# Side-chain swaps in a nanobody against MbtH

The target is the bacterial MbtH protein.

Target sequence: MAEQEYLVVRNDEEQFSIWAQDAPVPAGWQATGFAGSRDRCLAHIDEVWTDMRPRSLRVAMGEA

Starting nanobody sequence: EVQLVESGGGLVQPGGSLTLSCAASGFTGEFLLMAWYRQAPGKKRELVAGILLSGGTDYMDSVKGRFTISRDNAKNSVYLQMNSLRAEDTAVYYCAALPLYEGSDLYWGQGTLVTVSS

In silico complex, binder last:
């Protein structure tokens, strides 16, 4: 049976999550273009989300 | 409703150790990110350490090698082992968590005070 497909999504704070491919992406979040199984999406997030500070905090600290 | 409850703060001498704990209640899903922040008086809140569901971690430079973040996914709990504490580590420490699958913002705890003083 085919496994559930997910999208990697990102918000304006550059935080990440995953969302079911067949459901509307929630307000405030945008698809990143990466899609796949749950495990592939989680592995992708481990790879790309390496600075876990919210963007607004990084801007406030002068590191945006 | 989701609640994050910190514990383990207190008064400790420089060079000492503390373990902070944070447990989530009112939530049956998974958190993608669990993290510890801190805020000292007159300073901006800063990320101390974060840990992802798959085990990826991030640490602020000044705590690398001294602090270790870990999580217990079965308990929806996150921990911070703090060793070799210094006066500049004095702050209120906050637990934060970001749900997986839910398009929501971070949940925050109420904070636990850590004071490092001789």
């Amino acid at each position: 049976m085919a496994e559930q497909e997910y999208l990697v999504v990102r918000n304006d704070e550059e935080q990440f999550s995953i969302w079911a491919q067949d459901a509307p992406v929630p307000a405030g979040w945008q698809a990143t273009g990466f899609a796949g199984s749950r495990d592939r999406c989680l592995a992708h997030i481990d790879e790309v989300w390496t600075d876990m500070r919210p963007r607004s905090l990084r801007v406030a600290m002068g590191e945006a | 409703e989701v609640q994050l409850v910190e514990s383990g703060g207190g008064l400790v001498q420089p060079g000492g150790s503390l373990t902070l704990s944070c447990a989530a209640s009112g939530f049956t899903g998974e958190f993608l990110l669990m993290a510890w922040y801190r805020q000292a008086p007159g300073k901006k809140r800063e990320l101390v350490a974060g840990i992802l569901l798959s085990g990826g971690t991030d640490y602020m430079d000044s705590v690398k090698g001294r602090f270790t973040i870990s999580r217990d996914n079965a308990k929806n709990s996150v921990y911070l082992q703090m060793n070799s504490l210094r006066a500049e580590d004095t702050a209120v420490y906050y637990c934060a968590a970001l749900p997986l699958y839910e398009g929501s913002d971070l949940y925050w705890g109420q904070g636990t005070l850590v004071t490092v003083s001789s």

All structures here are computed, and every verdict on binding is a prediction from a score of the modeled interface, not a measurement.

## E102A

The first variant replaces E102 in the nanobody's CDR3 with alanine. In the starting design, which serves as the first baseline, this glutamate only grazes target W19.

Predicted binding is improved, and the variant becomes the baseline. A102 nestles against target P26 and W29, while its backbone hydrogen-bonds to target S17 and to the backbone of target I18. Nanobody L100 gains similar bonds, although its neighbor Y101 loses those to target S17 and R38. The small methyl group probably lets the loop lie close enough to pair with the target's strand.

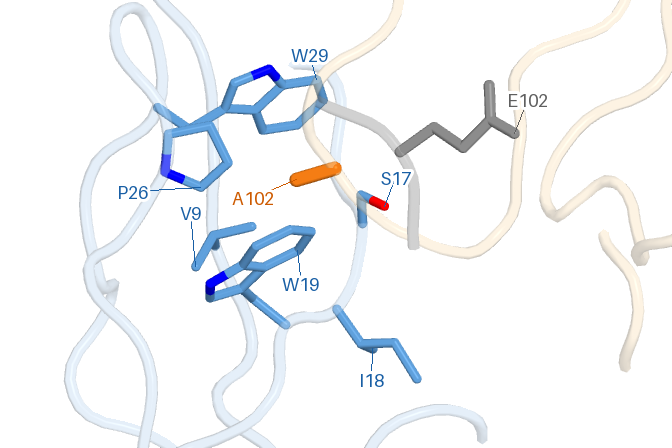
The E102A swap, with the old side chain in gray, the new one in orange, and target residues including S17, I18, P26 and W29 in blue. Dashes in these pictures mark polar contacts in a single prediction; a bond that most other predictions lack is treated as absent in the text.

## L98V and L106F

Two CDR3 leucines change together. L98, which rests on target W49, shortens to valine, and L106, which has only slight contact with target Q15, becomes phenylalanine.

This variant is far inferior by the score and is set aside. V98 makes no lasting contact with the target, and F106 remains as peripheral as the leucine was. A few contacts form elsewhere, but the likeliest reading is that valine is too short to reach the tryptophan and the new ring offers nothing in return.

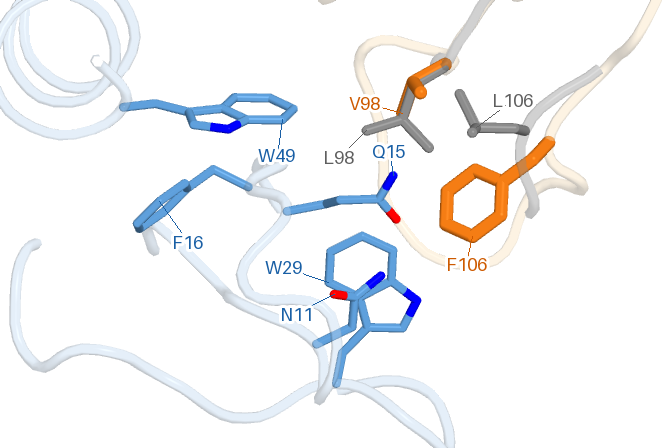
L98V and L106F, shown with target Q15, F16, W29 and W49.

## L100N and A102Y

In CDR3, L100 becomes asparagine and A102 becomes tyrosine. Both baseline residues pair with the backbone of target I18; the leucine also lies against that residue, and the alanine against target P26 and W29.

The pair is expected to reduce affinity, so the baseline stands. N100 keeps only a backbone hydrogen bond to target S17, Y102 hardly reaches target W29, and the intervening Y101 loses its hold on target Y6 and I18. The loop appears to loosen from the strand, whether through the tyrosine's bulk, the loss of leucine's nonpolar surface, or both.

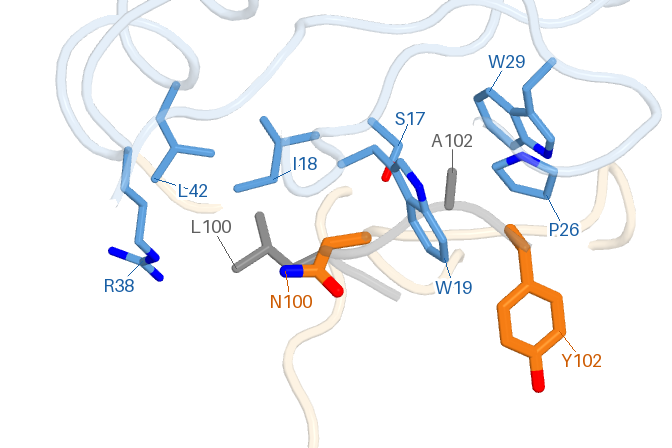
L100N and A102Y beside target S17, I18, W19, P26 and W29.

## S54I and G56R

This variant enlarges two small CDR2 residues. S54 sits at the edge of contact with target L42 and D46, and G56 is similarly placed near target D46 and M52.

Predicted binding is essentially unchanged, and neither swap is kept. I54 now leans on target L42 and D46. R56 lies along the same aspartate and hydrogen-bonds to the target backbone at D46 and W49. Meanwhile, nanobody L52 loses touch with target I45. That loss, together with the cost of ordering and desolvating an arginine, may cancel the gains.

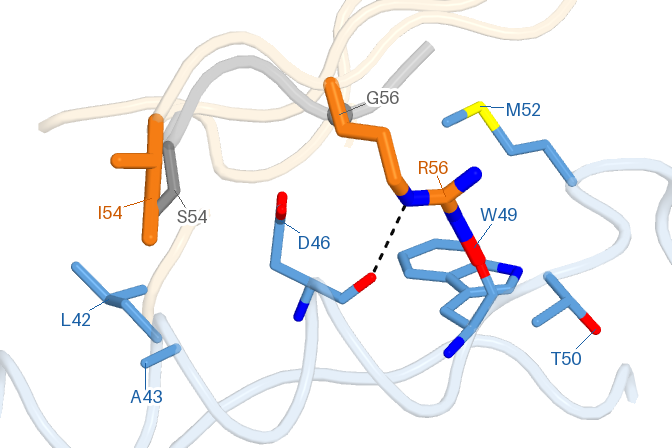
S54I and G56R with target L42, D46, W49 and M52.

## G56N and P99N

Asparagine replaces both G56 in CDR2 and P99 in CDR3. The glycine has only marginal contact with target D46 and M52, as does the proline with target S17.

The result is a better predicted binder, and both swaps pass into the baseline. N56 settles against target D46, and the backbone of N99 hydrogen-bonds to target S17. Nanobody S54 also gains a hydrogen bond to target D46. A short amide plausibly suits the polar surface around the aspartate, and removing proline frees a backbone NH beside the target's strand. The share due to each swap is unresolved.

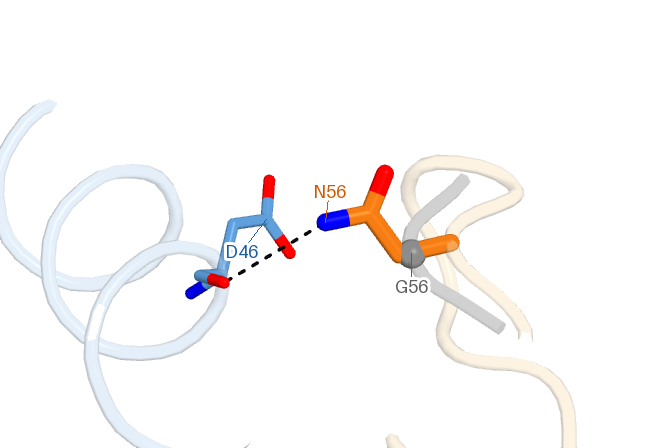
The G56N swap next to target D46.

## D58E and A102G

D58 in CDR2 lengthens to glutamate, while A102 in CDR3 shrinks to glycine. The aspartate contacts target M52 and hydrogen-bonds to its backbone, close to the like charge of target D51. The alanine's methyl group meets target P26 and W29.

Predicted binding is reduced, and the baseline is retained. E58 keeps the aspartate's interactions and now presses on target D51, leaving the charge conflict unrelieved. G102 still pairs with the target's strand but loses the contacts with target P26 and W29. The missing methyl group and a more flexible loop are plausible causes, though the glutamate may contribute.

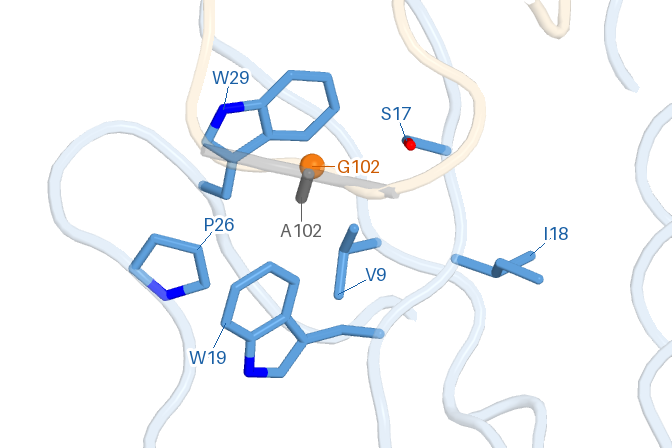
A102G among target S17, I18, P26 and W29.

## G50L

A single swap puts leucine in place of G50, a CDR2 residue that just brushes target M52.

The change is predicted to diminish binding sharply and is not carried forward. The nanobody can no longer be placed reliably on the target, so there are no new contacts to interpret. One possibility is that glycine, having no side chain, leaves room that the target's methionine needs.

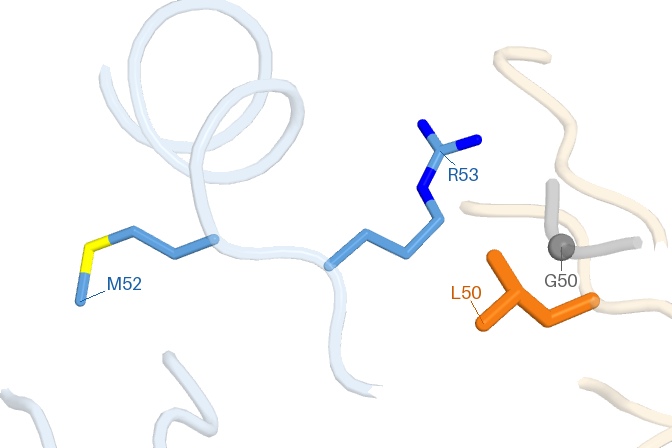
The G50L site with target M52 and R53.

## L52Y and T57W

Two aromatic side chains enter CDR2. Tyrosine replaces L52, which sits against target W49 and M52, and tryptophan replaces T57, which scarcely meets target M52.

The variant is a much poorer predicted binder, leaving the baseline in place. Modeling yields no trustworthy arrangement of the complex. Two large rings may overcrowd the area around the target's methionine, but neither can be singled out.

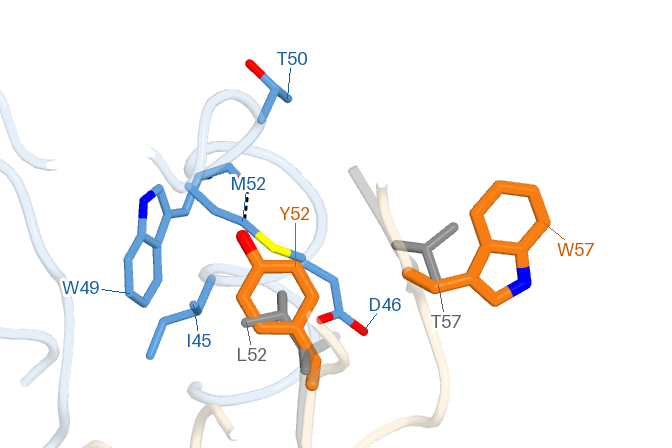
The L52Y and T57W sites near target I45, D46, W49 and M52.

## D58F and A102M

Here phenylalanine replaces CDR2 residue D58, which lies near target D51 and bonds to the backbone of target M52. Methionine replaces A102, the CDR3 partner of target I18, P26 and W29.

By the score, the combination is far inferior, and it is dropped. F58 spreads over target D51, M52 and R53, removing the charge repulsion but also the hydrogen bond. M102 loses the strand pairing and the alanine's snug fit, and merely skims target W19. It resembles the starting glutamate in this respect, which suggests that a long side chain fits poorly here whether or not it is charged.

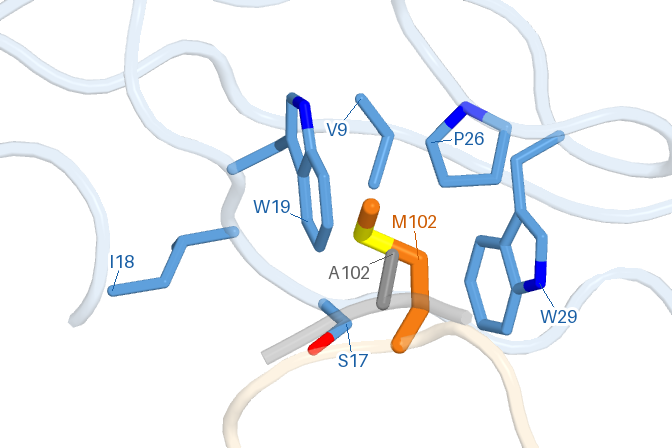
A102M shown with target I18, W19, P26 and W29.

## Y101M and A102F

Adjacent CDR3 residues change in this variant. Y101, which lies on target Y6 and I18, becomes methionine, and A102, tucked against target P26 and W29, becomes phenylalanine.

These swaps are expected to reduce affinity, and the baseline stays. M101 preserves the tyrosine's contacts and adds a backbone hydrogen bond to target S17. F102, however, has only a glancing contact with target W19, and both it and nanobody L100 lose their backbone pairing with target I18. The pattern points toward the bulky phenylalanine as the more likely cause.

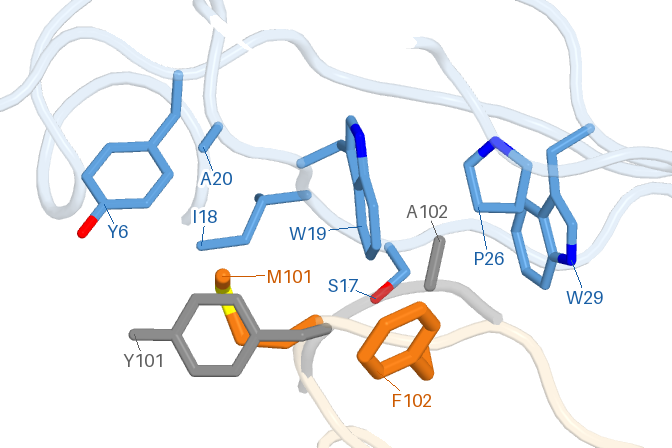
Y101M and A102F with target Y6, S17, I18, W19 and W29.

## L32M and S54A

L32 in CDR1, which touches target I45 and W49, becomes methionine. S54 in CDR2, which hydrogen-bonds to target D46, becomes alanine.

Together they are predicted to boost binding, and the variant is the new baseline. M32 reaches target S17, L42 and I45, spanning strand and helix. A54 trades the hydrogen bond for contact with target L42. Nanobody L52 regains target I45 and D46, and framework residue K44 bonds to the backbone of target A60. A flexible methionine and a compact alanine may together fit the helix's nonpolar face more closely.

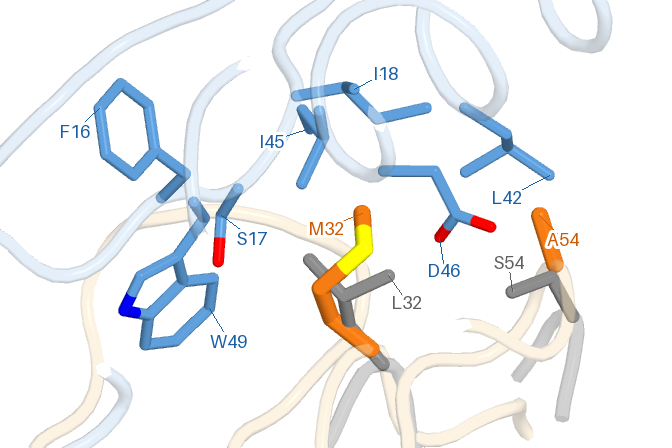
L32M and S54A alongside target S17, L42, I45, D46 and W49.

## G50L with M32 and A54 in place

Leucine again replaces G50 in CDR2, now on the updated baseline. The glycine still makes only faint contact with target M52.

Predicted binding is greatly reduced, and glycine is kept. As before, no dependable model of the complex emerges. The same result on two backgrounds strengthens the inference that this position has little room for a side chain.

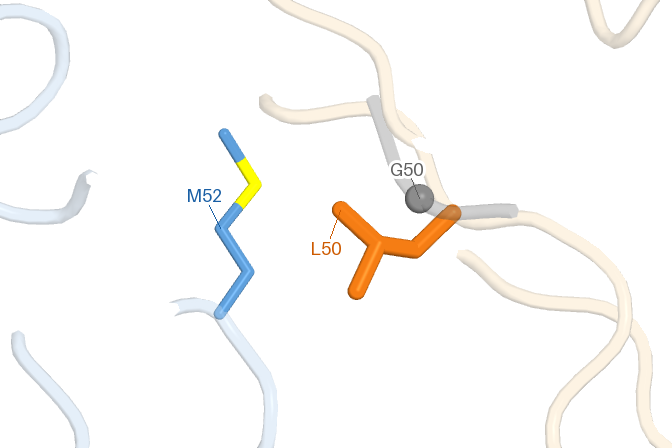
The G50L site beside target M52.

## E30D and Y101F

Two conservative swaps come together. E30 in CDR1, which forms a salt bridge with target R38, shortens to aspartate. Y101 in CDR3, which now contacts target Y6, I18 and W19, loses its hydroxyl group.

The variant is about level with the baseline by the score and does not replace it. D30 maintains the salt bridge, and F101 meets the same target residues as the tyrosine. Neither the exact length of the acid nor the hydroxyl seems to matter much.

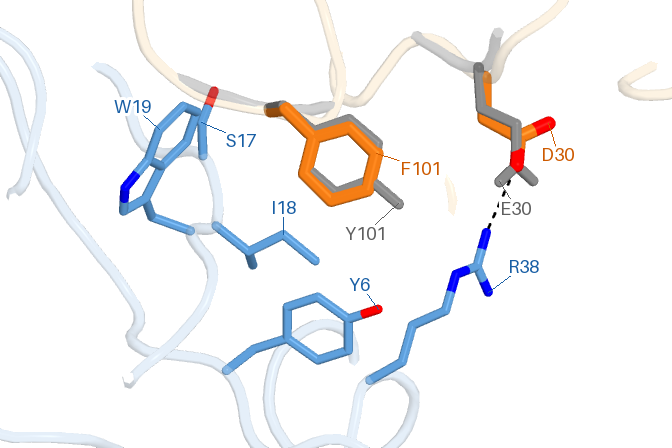
E30D and Y101F with target Y6, I18, W19 and R38.

## M32W and L106Q

Tryptophan replaces M32, the CDR1 residue lying among target S17, L42 and I45. Glutamine replaces L106 in CDR3, on the fringe of the interface near target Q15.

A large loss of affinity is expected, and the baseline holds. The modeled complex is too uncertain for its contacts to be read. Since nanobody position 106 is only lightly engaged, the likelier explanation is that a rigid indole cannot fit where methionine does.

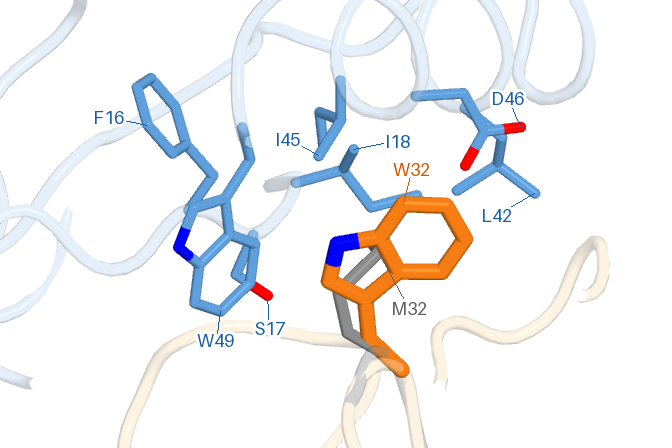
The M32W site amid target S17, L42, I45 and W49.

## L52R

Arginine replaces L52 in CDR2. In the baseline, this leucine is surrounded by target I45, D46, W49 and M52.

This swap alone makes a far poorer predicted binder, so leucine stays. R52 forms a salt bridge with target D46, bonds to the target backbone at D46 and W49, and still touches target W49 and M52. It loses target I45, however, and other contacts lapse, including nanobody A54 with target L42 and framework Y37 with target L57. The new polar bonds apparently cannot repay the cost of fitting a long, charged group into a largely hydrophobic site.

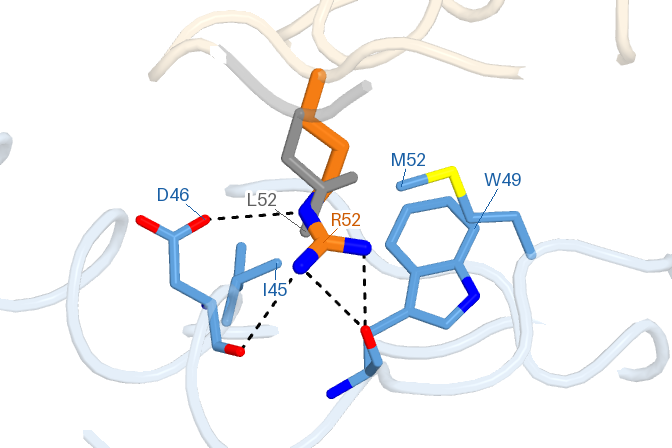
L52R with target I45, D46, W49 and M52.

## L52N and N99H

The same CDR2 leucine, with its contacts to target I45, D46, W49 and M52, now becomes asparagine. In CDR3, N99, whose backbone bonds to target S17, becomes histidine.

Predicted binding falls steeply, and neither swap is adopted. N52 hydrogen-bonds to target D46 and still meets target M52, but gives up target I45 and W49. H99 keeps the backbone bond. Lost hydrophobic contact at nanobody position 52 is the probable cause, in keeping with the arginine variant.

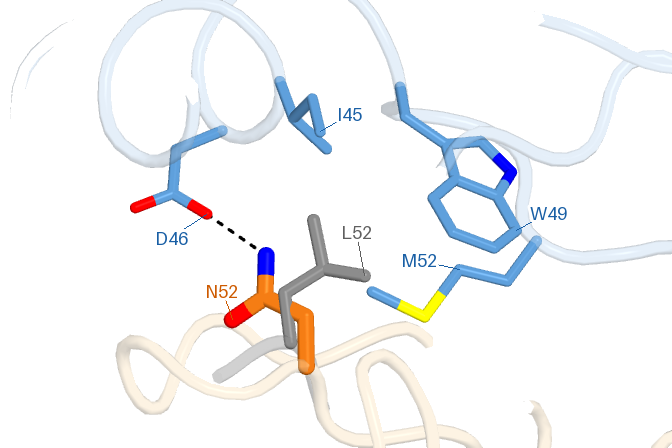
L52N facing target I45, D46, W49 and M52.

## G50I and L100V

Both swaps introduce β-branched side chains. Isoleucine replaces G50 in CDR2, just within reach of target M52, and valine replaces L100 in CDR3, which contacts target I18 and pairs with its backbone.

The variant is markedly inferior by the score, and the baseline is unchanged. V100 retains the leucine's interactions. I50 now presses on target M52, but framework L47 loses that residue, and framework Y37 parts from target P54 and L57. Added bulk at nanobody position 50 probably wedges the framework away from the target, which would also fit both G50L variants.

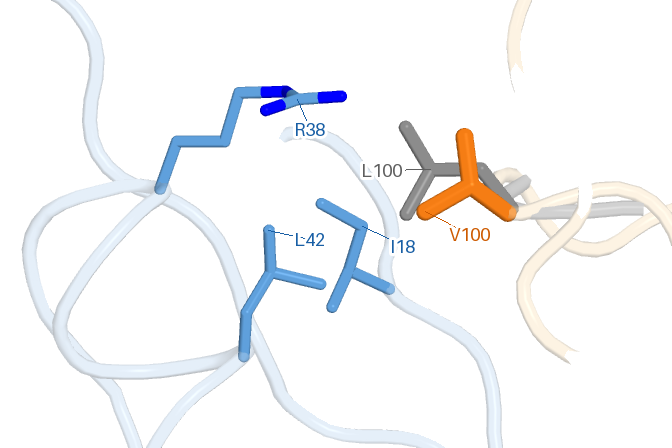
L100V shown with target I18, R38 and L42.

## The resulting design

The best design of the series carries L32M, S54A, G56N, P99N and E102A. It is far superior to the start by the score, and its interface is predicted with confidence.

Final nanobody sequence: EVQLVESGGGLVQPGGSLTLSCAASGFTGEFMLMAWYRQAPGKKRELVAGILLAGNTDYMDSVKGRFTISRDNAKNSVYLQMNSLRAEDTAVYYCAALNLYAGSDLYWGQGTLVTVSS

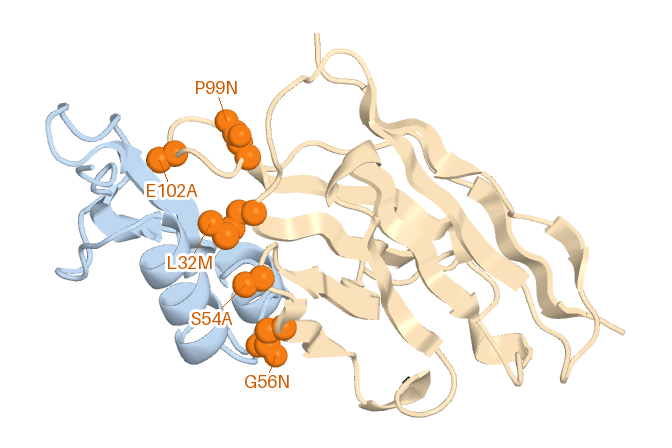
The whole final complex, with the target in pale blue, the nanobody in pale orange and the side chains that differ from the start as orange spheres.

## What MbtH asks of a binder

The predictions favor a CDR3 that lies close along the target's strand, with the backbones of nanobody residues 99, 100 and 102 bonding to target S17 and I18. Alanine is the preferred residue at position 102, small enough to permit this pairing while still touching target P26 and W29. Nonpolar or aromatic side chains at 100 and 101 cover target I18, and leucine at 98 reaches target W49.

Around target L42, I45, W49 and M52, the models prefer nonpolar side chains of modest size: methionine at nanobody position 32, leucine at 52 and alanine at 54, supported by the nanobody's L33 and L53. Polar contacts complete the surface, with an acid at 30 for target R38, asparagine at 56 for target D46 and aspartate at 58 for the backbone of target M52. Glycine at nanobody position 50 appears to let framework Y37 and L47 close onto the target from M52 to L57.

The predictions argue against bulk at nanobody positions 50 and 102 and against charged or polar residues at 52. On the weaker evidence of paired swaps, they also disfavor large rings at 32 and 52, valine at 98 and glycine at 102. Across these variants, extra contacts do little for predicted binding when they disturb the close fit around them.